A binder at this site faced a mixed chemical problem: it had to cover a tryptophan and several aliphatic side chains while accommodating the charged groups around them. Burying nonpolar surface is generally favorable, but a charge stripped of its water needs a partner. The target was a probable nicotinate-nucleotide adenylyltransferase from candidate-phyla bacteria, and the binder was a 123-residue nanobody.

Target sequence: MRPGATIPSSPTPWMSGGRRQRSAWKELKNRLGIIGGAFDPIHNGHLIIGQFVLEELKLDQIIFIPALNPPHKKPTTPYELRYEMTALAIQGNPKFIISDIEREISGITYTKVVIESLIQKKPGEYNLIIGADQYLEIDTWYEPEAIFKLVKVIVVPRPGYELTPELPFYQQIIRVNAPLIDISSTRIRELVKQGRSIRYLVPPPVAEYIEKKKLYQ

Starting nanobody: QVQLQESGGGLVQAGDSLRLSCAASGRIFSNSDFGWFRQAPGKEREFVAASRQLNYYADSVKGRFTISRNNAKNTVYLQMNSLKPEDTAVYYCVARRLYFDEERGRTVEEEYWGQGTQVTVSS

In the starting complex, binder Asp33, Ala50, Arg52, Val94, Arg96 and Glu111 surrounded target Trp25, while the CDR3 loop also reached target residues Ile174 to Asn177. All structures and binding effects were computed, not measured. Each mutant was compared with the reference, the best design up to that point, and a swap was carried forward only if it improved the prediction.

## Mutant 1: F100Y

With F100Y in CDR3, the modelled complex seemed far more loosely bound. Binder Phe100 had rested against target Arg175 and Asn177, but the mutant could not be placed reliably. Tyrosine adds only a hydroxyl, so extra length or polarity at the ring's tip may have been unwelcome.

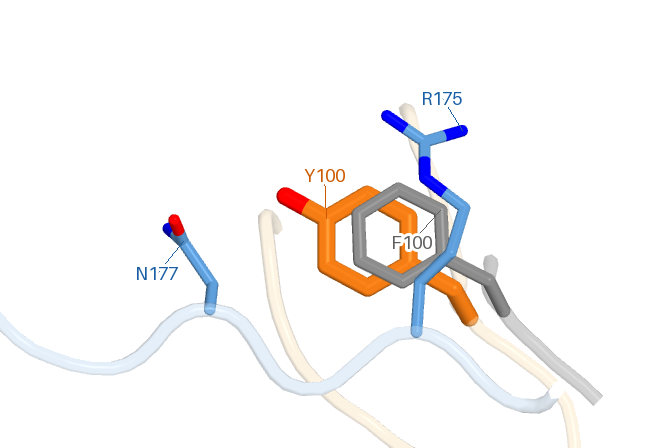
F100Y beside target Arg175 and Asn177, with the old side chain gray, the new one orange and target residues blue. In every panel, a dashed line is a polar contact in that particular model; only those that persist from model to model count as bonds in the text.

## Mutant 2: F100N

Our calculations indicated that F100N disfavored complex formation. No dependable pose emerged. A small polar amide probably could not replace the broad face that the phenyl ring had offered target Arg175 and Asn177.

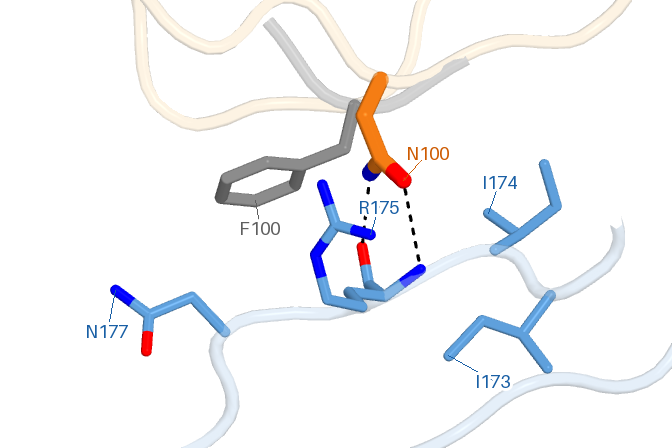
F100N near target Ile173, Ile174, Arg175 and Asn177.

## Mutant 3: R106E

For R106E in CDR3, predicted binding held steady versus the reference. Binder Arg106 had only grazed target Glu56. The glutamate found no lasting partner, and binder Thr107 stopped packing against that same target residue. Tolerance of a charge reversal suggested that the positive charge contributed little.

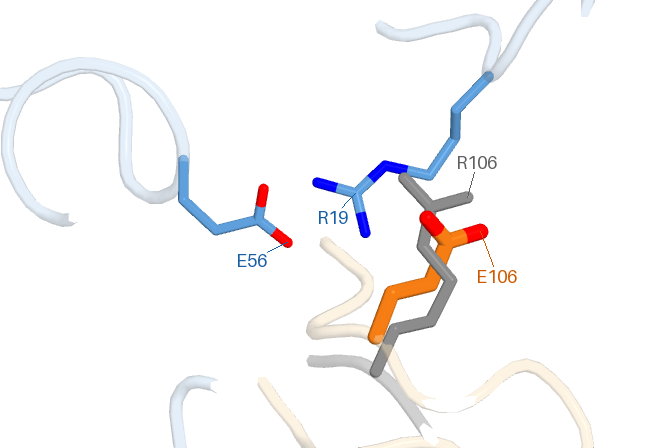
R106E with target Arg19 and Glu56.

## Mutant 4: R106A

The computed interaction between the target and the R106A mutant suffered, and its pose was uncertain. Losing a faint touch on target Glu56 did not explain this, since glutamate had lost it too. A long polar side chain may have suited the loop itself.

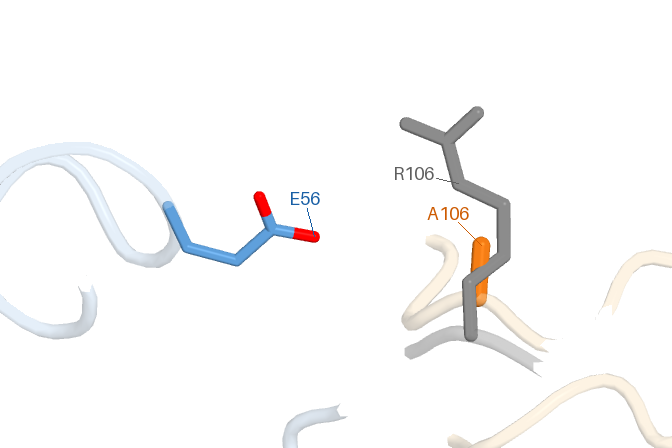
R106A beside target Glu56.

## Mutant 5: T107H

With T107H in CDR3, the predicted complex seemed much more loosely bound. Binder Thr107 had packed against target Glu56 and Val176, hydrogen-bonding through its backbone to Glu56 and also bonding to the backbone of target Arg175. The mutant had no convincing placement, plausibly because an imidazole ring was too bulky for so close an approach.

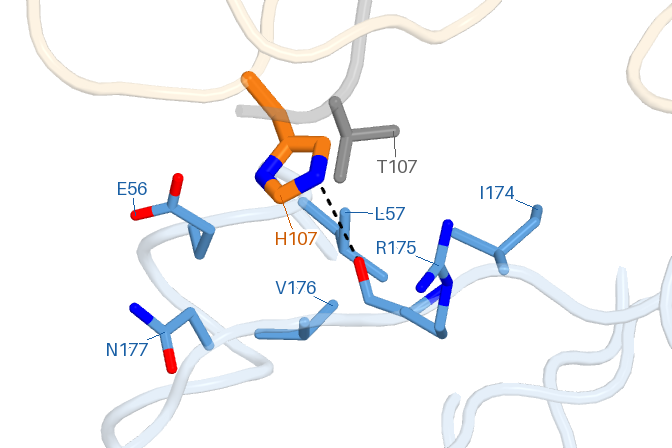
T107H among target Glu56, Leu57 and Ile174 to Asn177.

## Mutant 6: E111S

Our calculations indicated that E111S in CDR3 was neutral toward complex formation. Binder Glu111 had lain against target Ser23 and Trp25, with hydrogen bonds to Ser23 and the Ala24 backbone. In a shifted pose, serine bonded to target Trp25 instead, and binder Gln53 reached target Lys149. These gains may have offset the losses.

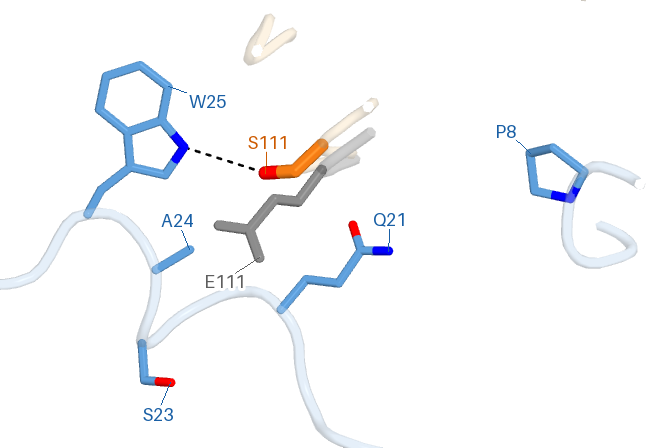
E111S near target Ser23, Ala24 and Trp25.

## Mutant 7: D33N

After D33N in CDR1, predicted binding deteriorated versus the reference. Binder Asp33 had touched target Trp25 and formed a salt bridge with target Lys152, despite the like charge of target Glu125 nearby. Asparagine kept the shape without the charge and gave no trustworthy pose, suggesting that the bridge outweighed the repulsion.

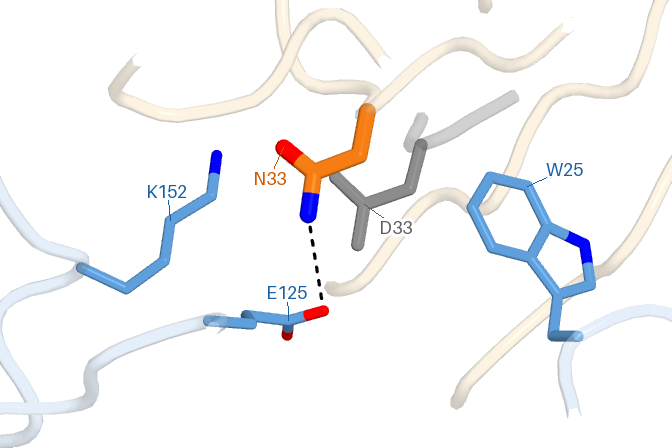
D33N with target Trp25, Glu125 and Lys152.

## Mutant 8: R96D

The modelled interaction between the target and the R96D mutant was essentially unaffected. In CDR3, binder Arg96 had contacted target Trp25 and paired with Glu125, but sat near the target's positive Arg31 and Lys152. Aspartate stayed against Trp25 and paired with target Lys26 as the binder moved. Binder Phe37, Phe47 and Arg52 made new contacts with that tryptophan, perhaps compensating for packing lost at target Leu28, Leu150 and Val151.

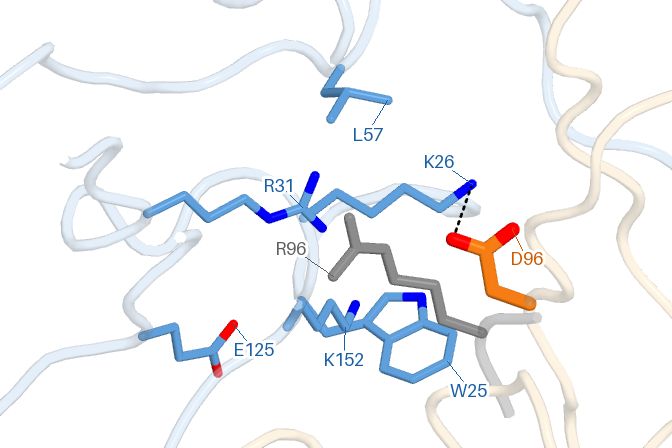
R96D among target Trp25, Lys26, Arg31, Glu125 and Lys152.

## Mutant 9: G35F

With G35F in CDR1, the computed complex seemed more loosely bound. Binder Gly35 had made only glancing contact with target Trp25, and the mutant's position was poorly defined. A phenyl ring probably crowded the space that the tryptophan occupied.

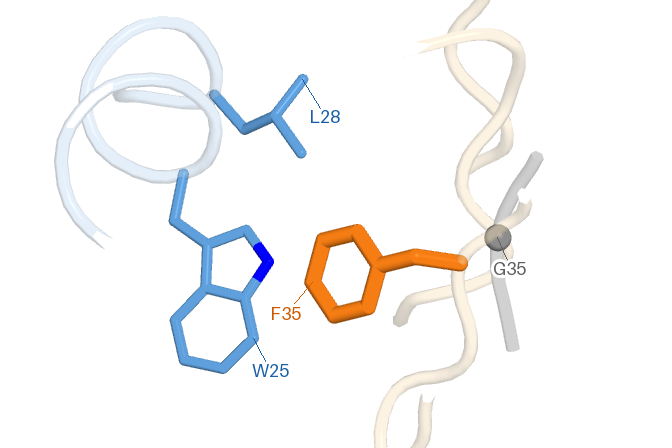
G35F beside target Trp25 and Leu28.

## Mutant 10: R96L

Our calculations indicated that R96L neither favored nor disfavored complex formation. Leucine gave up the salt bridge to target Glu125 and leaned on target Trp25 and Lys26. As the pose adjusted, binder Gln53 traded target Leu150 and Lys152 for Glu125 and Tyr126, and binder Phe37 left target Ala24. Positive, negative and neutral residues thus fared alike, perhaps because each still touched the tryptophan.

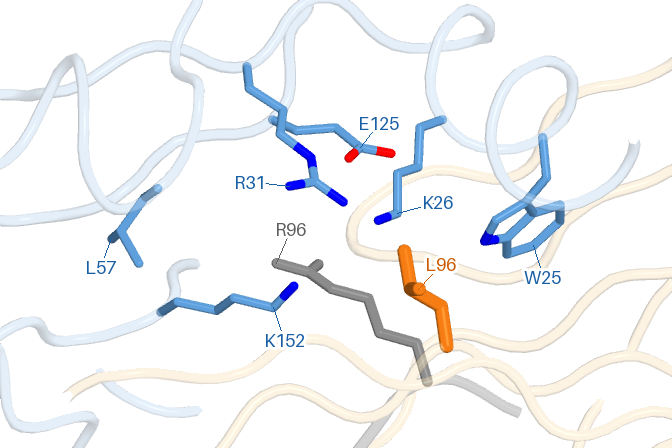
R96L among target Trp25, Lys26, Arg31, Glu125 and Lys152.

## Mutant 11: Q53W

For Q53W in CDR2, predicted binding fell below that of the reference. Binder Gln53 had lain along target Leu150, Val151 and Lys152, whereas tryptophan yielded no reliable arrangement. A rigid indole may have fitted this surface less readily than a flexible amide side chain.

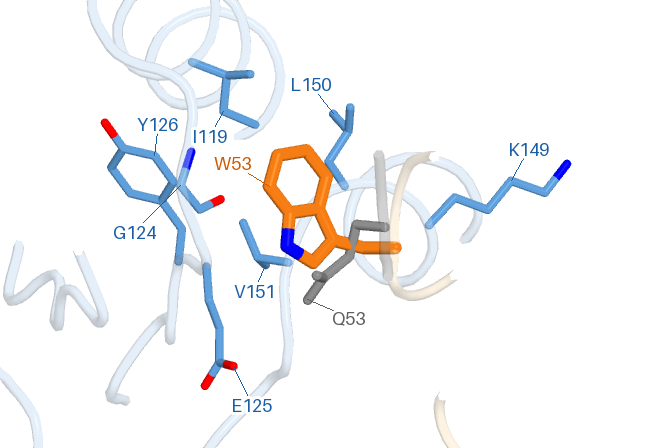
Q53W near target Glu125, Tyr126, Lys149, Leu150 and Val151.

## Mutant 12: L98I

The predicted interaction between the target and the L98I mutant benefited. In CDR3, binder Leu98 had touched target Leu57 and Ile174. Isoleucine kept only Ile174, while a change of pose brought the binder's framework Trp113 against target Trp14. Branching closer to the backbone may have reseated the loop without sacrificing hydrophobic character. This mutant became the reference.

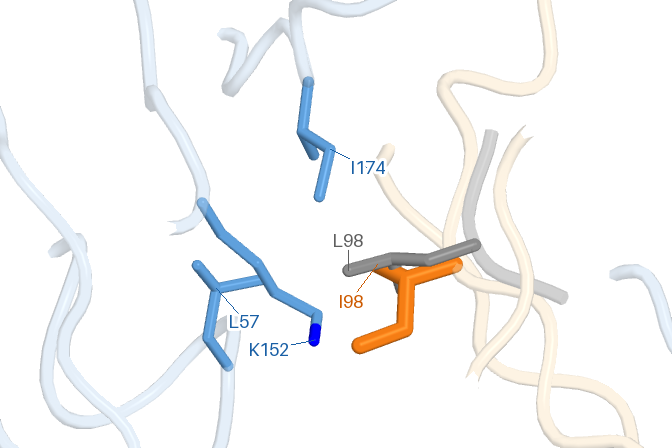
L98I with target Leu57, Lys152 and Ile174.

## Mutant 13: F100Y

With F100Y, now added to L98I, the modelled complex seemed more loosely bound. The pose moved, yet tyrosine met target Arg175 and Asn177 as phenylalanine had. The contacts did not explain the loss, but the hydroxyl had now been disfavored in both backgrounds.

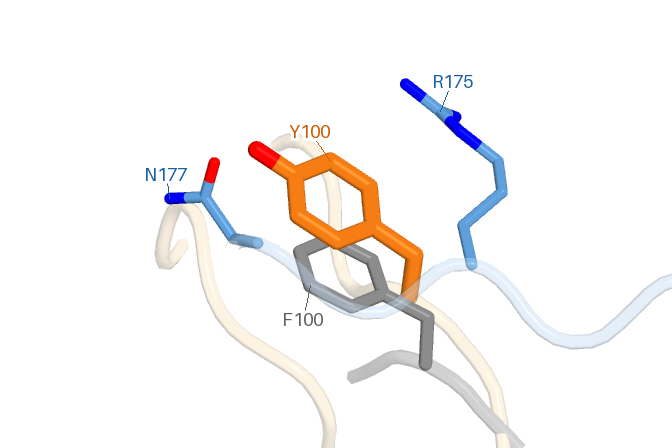
F100Y in the L98I background, beside target Arg175 and Asn177.

## Mutant 14: F100K

Our calculations indicated that F100K strongly disfavored complex formation, and no credible pose was found. Lysine removed the ring that had covered target Arg175 and Asn177, and its positive charge probably repelled the arginine as well.

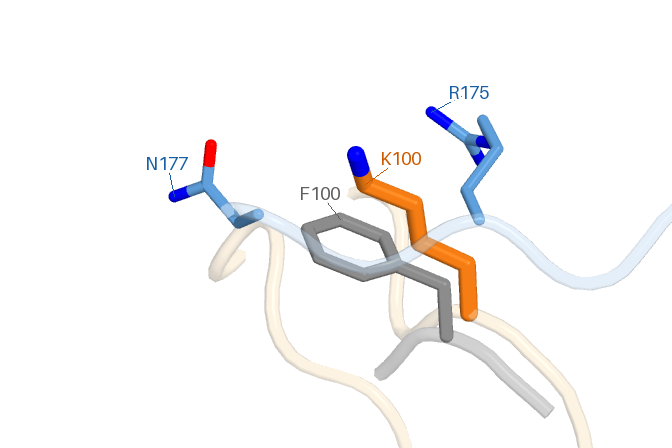
F100K laid onto the reference pose, with target Arg175 and Asn177.

## Mutant 15: A95P

With A95P at the base of CDR3, predicted binding improved greatly over the reference. Binder Ala95 had made no persistent contact, and proline merely brushed target Trp25. The pose changed, however: binder Val94 gained a backbone hydrogen bond to target Trp25, binder Ile98 met target Lys152, and binder Glu109 met target Lys26. Proline restricts backbone rotation, so it may have helped by positioning its neighbors. The swap joined L98I in the reference.

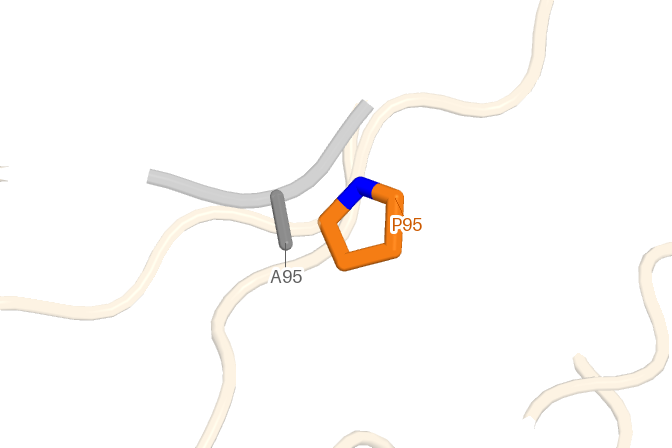
A95P, with no target residue close enough to be drawn.

## Mutant 16: R52V

The computed interaction between the target and the R52V mutant benefited. In the reference, Arg52 of the binder's CDR2 had packed against target Trp25 and Glu125, with a salt bridge to Glu125 and a hydrogen bond to target Asn30. Valine kept only the packing, and binder Glu109 left target Lys26 as the pose shifted. Arginine's polar bonds may not have repaid the cost of desolvating and ordering its long side chain. This swap was also carried forward.

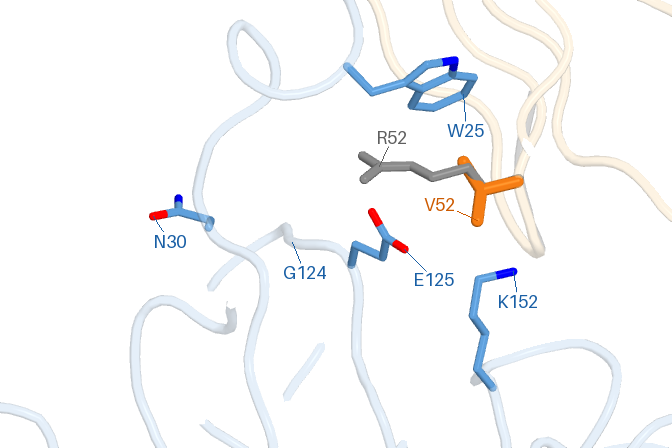
R52V near target Trp25, Asn30 and Glu125.

## Mutant 17: Q53Y

With Q53Y, the predicted complex seemed more loosely bound. Tyrosine preserved the packing of binder Gln53 along target Lys149 to Lys152 but lost its hydrogen bond to Lys152, and binder Ile98 also parted from that lysine. Together with Q53W, this suggested that the position suited a slender polar side chain better than an aromatic one.

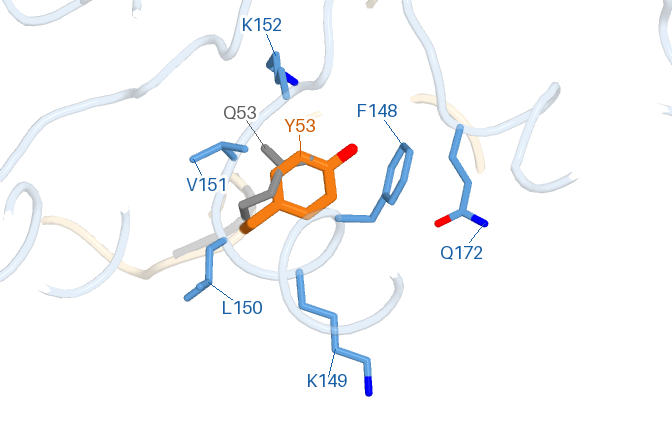
Q53Y along target Lys149, Leu150, Val151 and Lys152.

## The final design and its interface

The best design was mutant 16, combining L98I, A95P and R52V. It was predicted to bind far better than the starting nanobody, with a confidently modelled interface.

Final sequence: QVQLQESGGGLVQAGDSLRLSCAASGRIFSNSDFGWFRQAPGKEREFVAASVQLNYYADSVKGRFTISRNNAKNTVYLQMNSLKPEDTAVYYCVPRRIYFDEERGRTVEEEYWGQGTQVTVSS

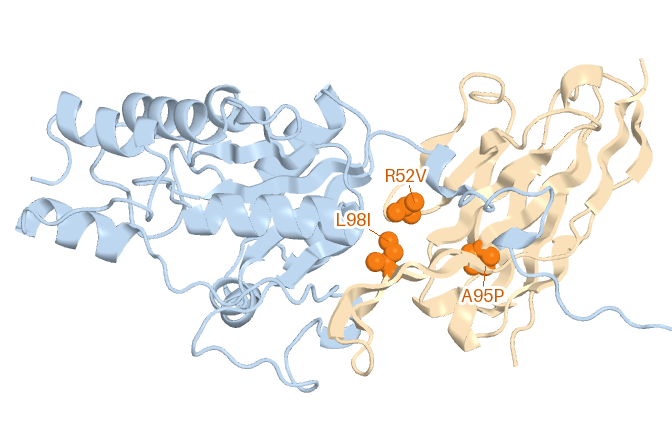
The whole final complex, with the target pale blue, the binder pale orange and the side chains from R52V, A95P and L98I as orange spheres.

The predictions favored a binder that enclosed target Trp25 without crowding it. Binder Phe37, Ala50 and a compact Val52 supplied nonpolar surface, Gly35 apparently left room, and the Val94 backbone provided a hydrogen bond, probably helped by Pro95. Around target Lys152, the preferred binder residues were a negative Asp33, a hydrogen-bonding Gln53 and a branched, hydrophobic Ile98. Along target Arg175 to Asn177, they were an unsubstituted aromatic ring at position 100 and a small threonine at 107.

Binder positions 96 and 111 tolerated the swaps tried, and 106 accepted glutamate but not alanine. The predictions argued against bulky rings at 35, 53 and 107, against neutralizing Asp33, and against polar or charged replacements for Phe100.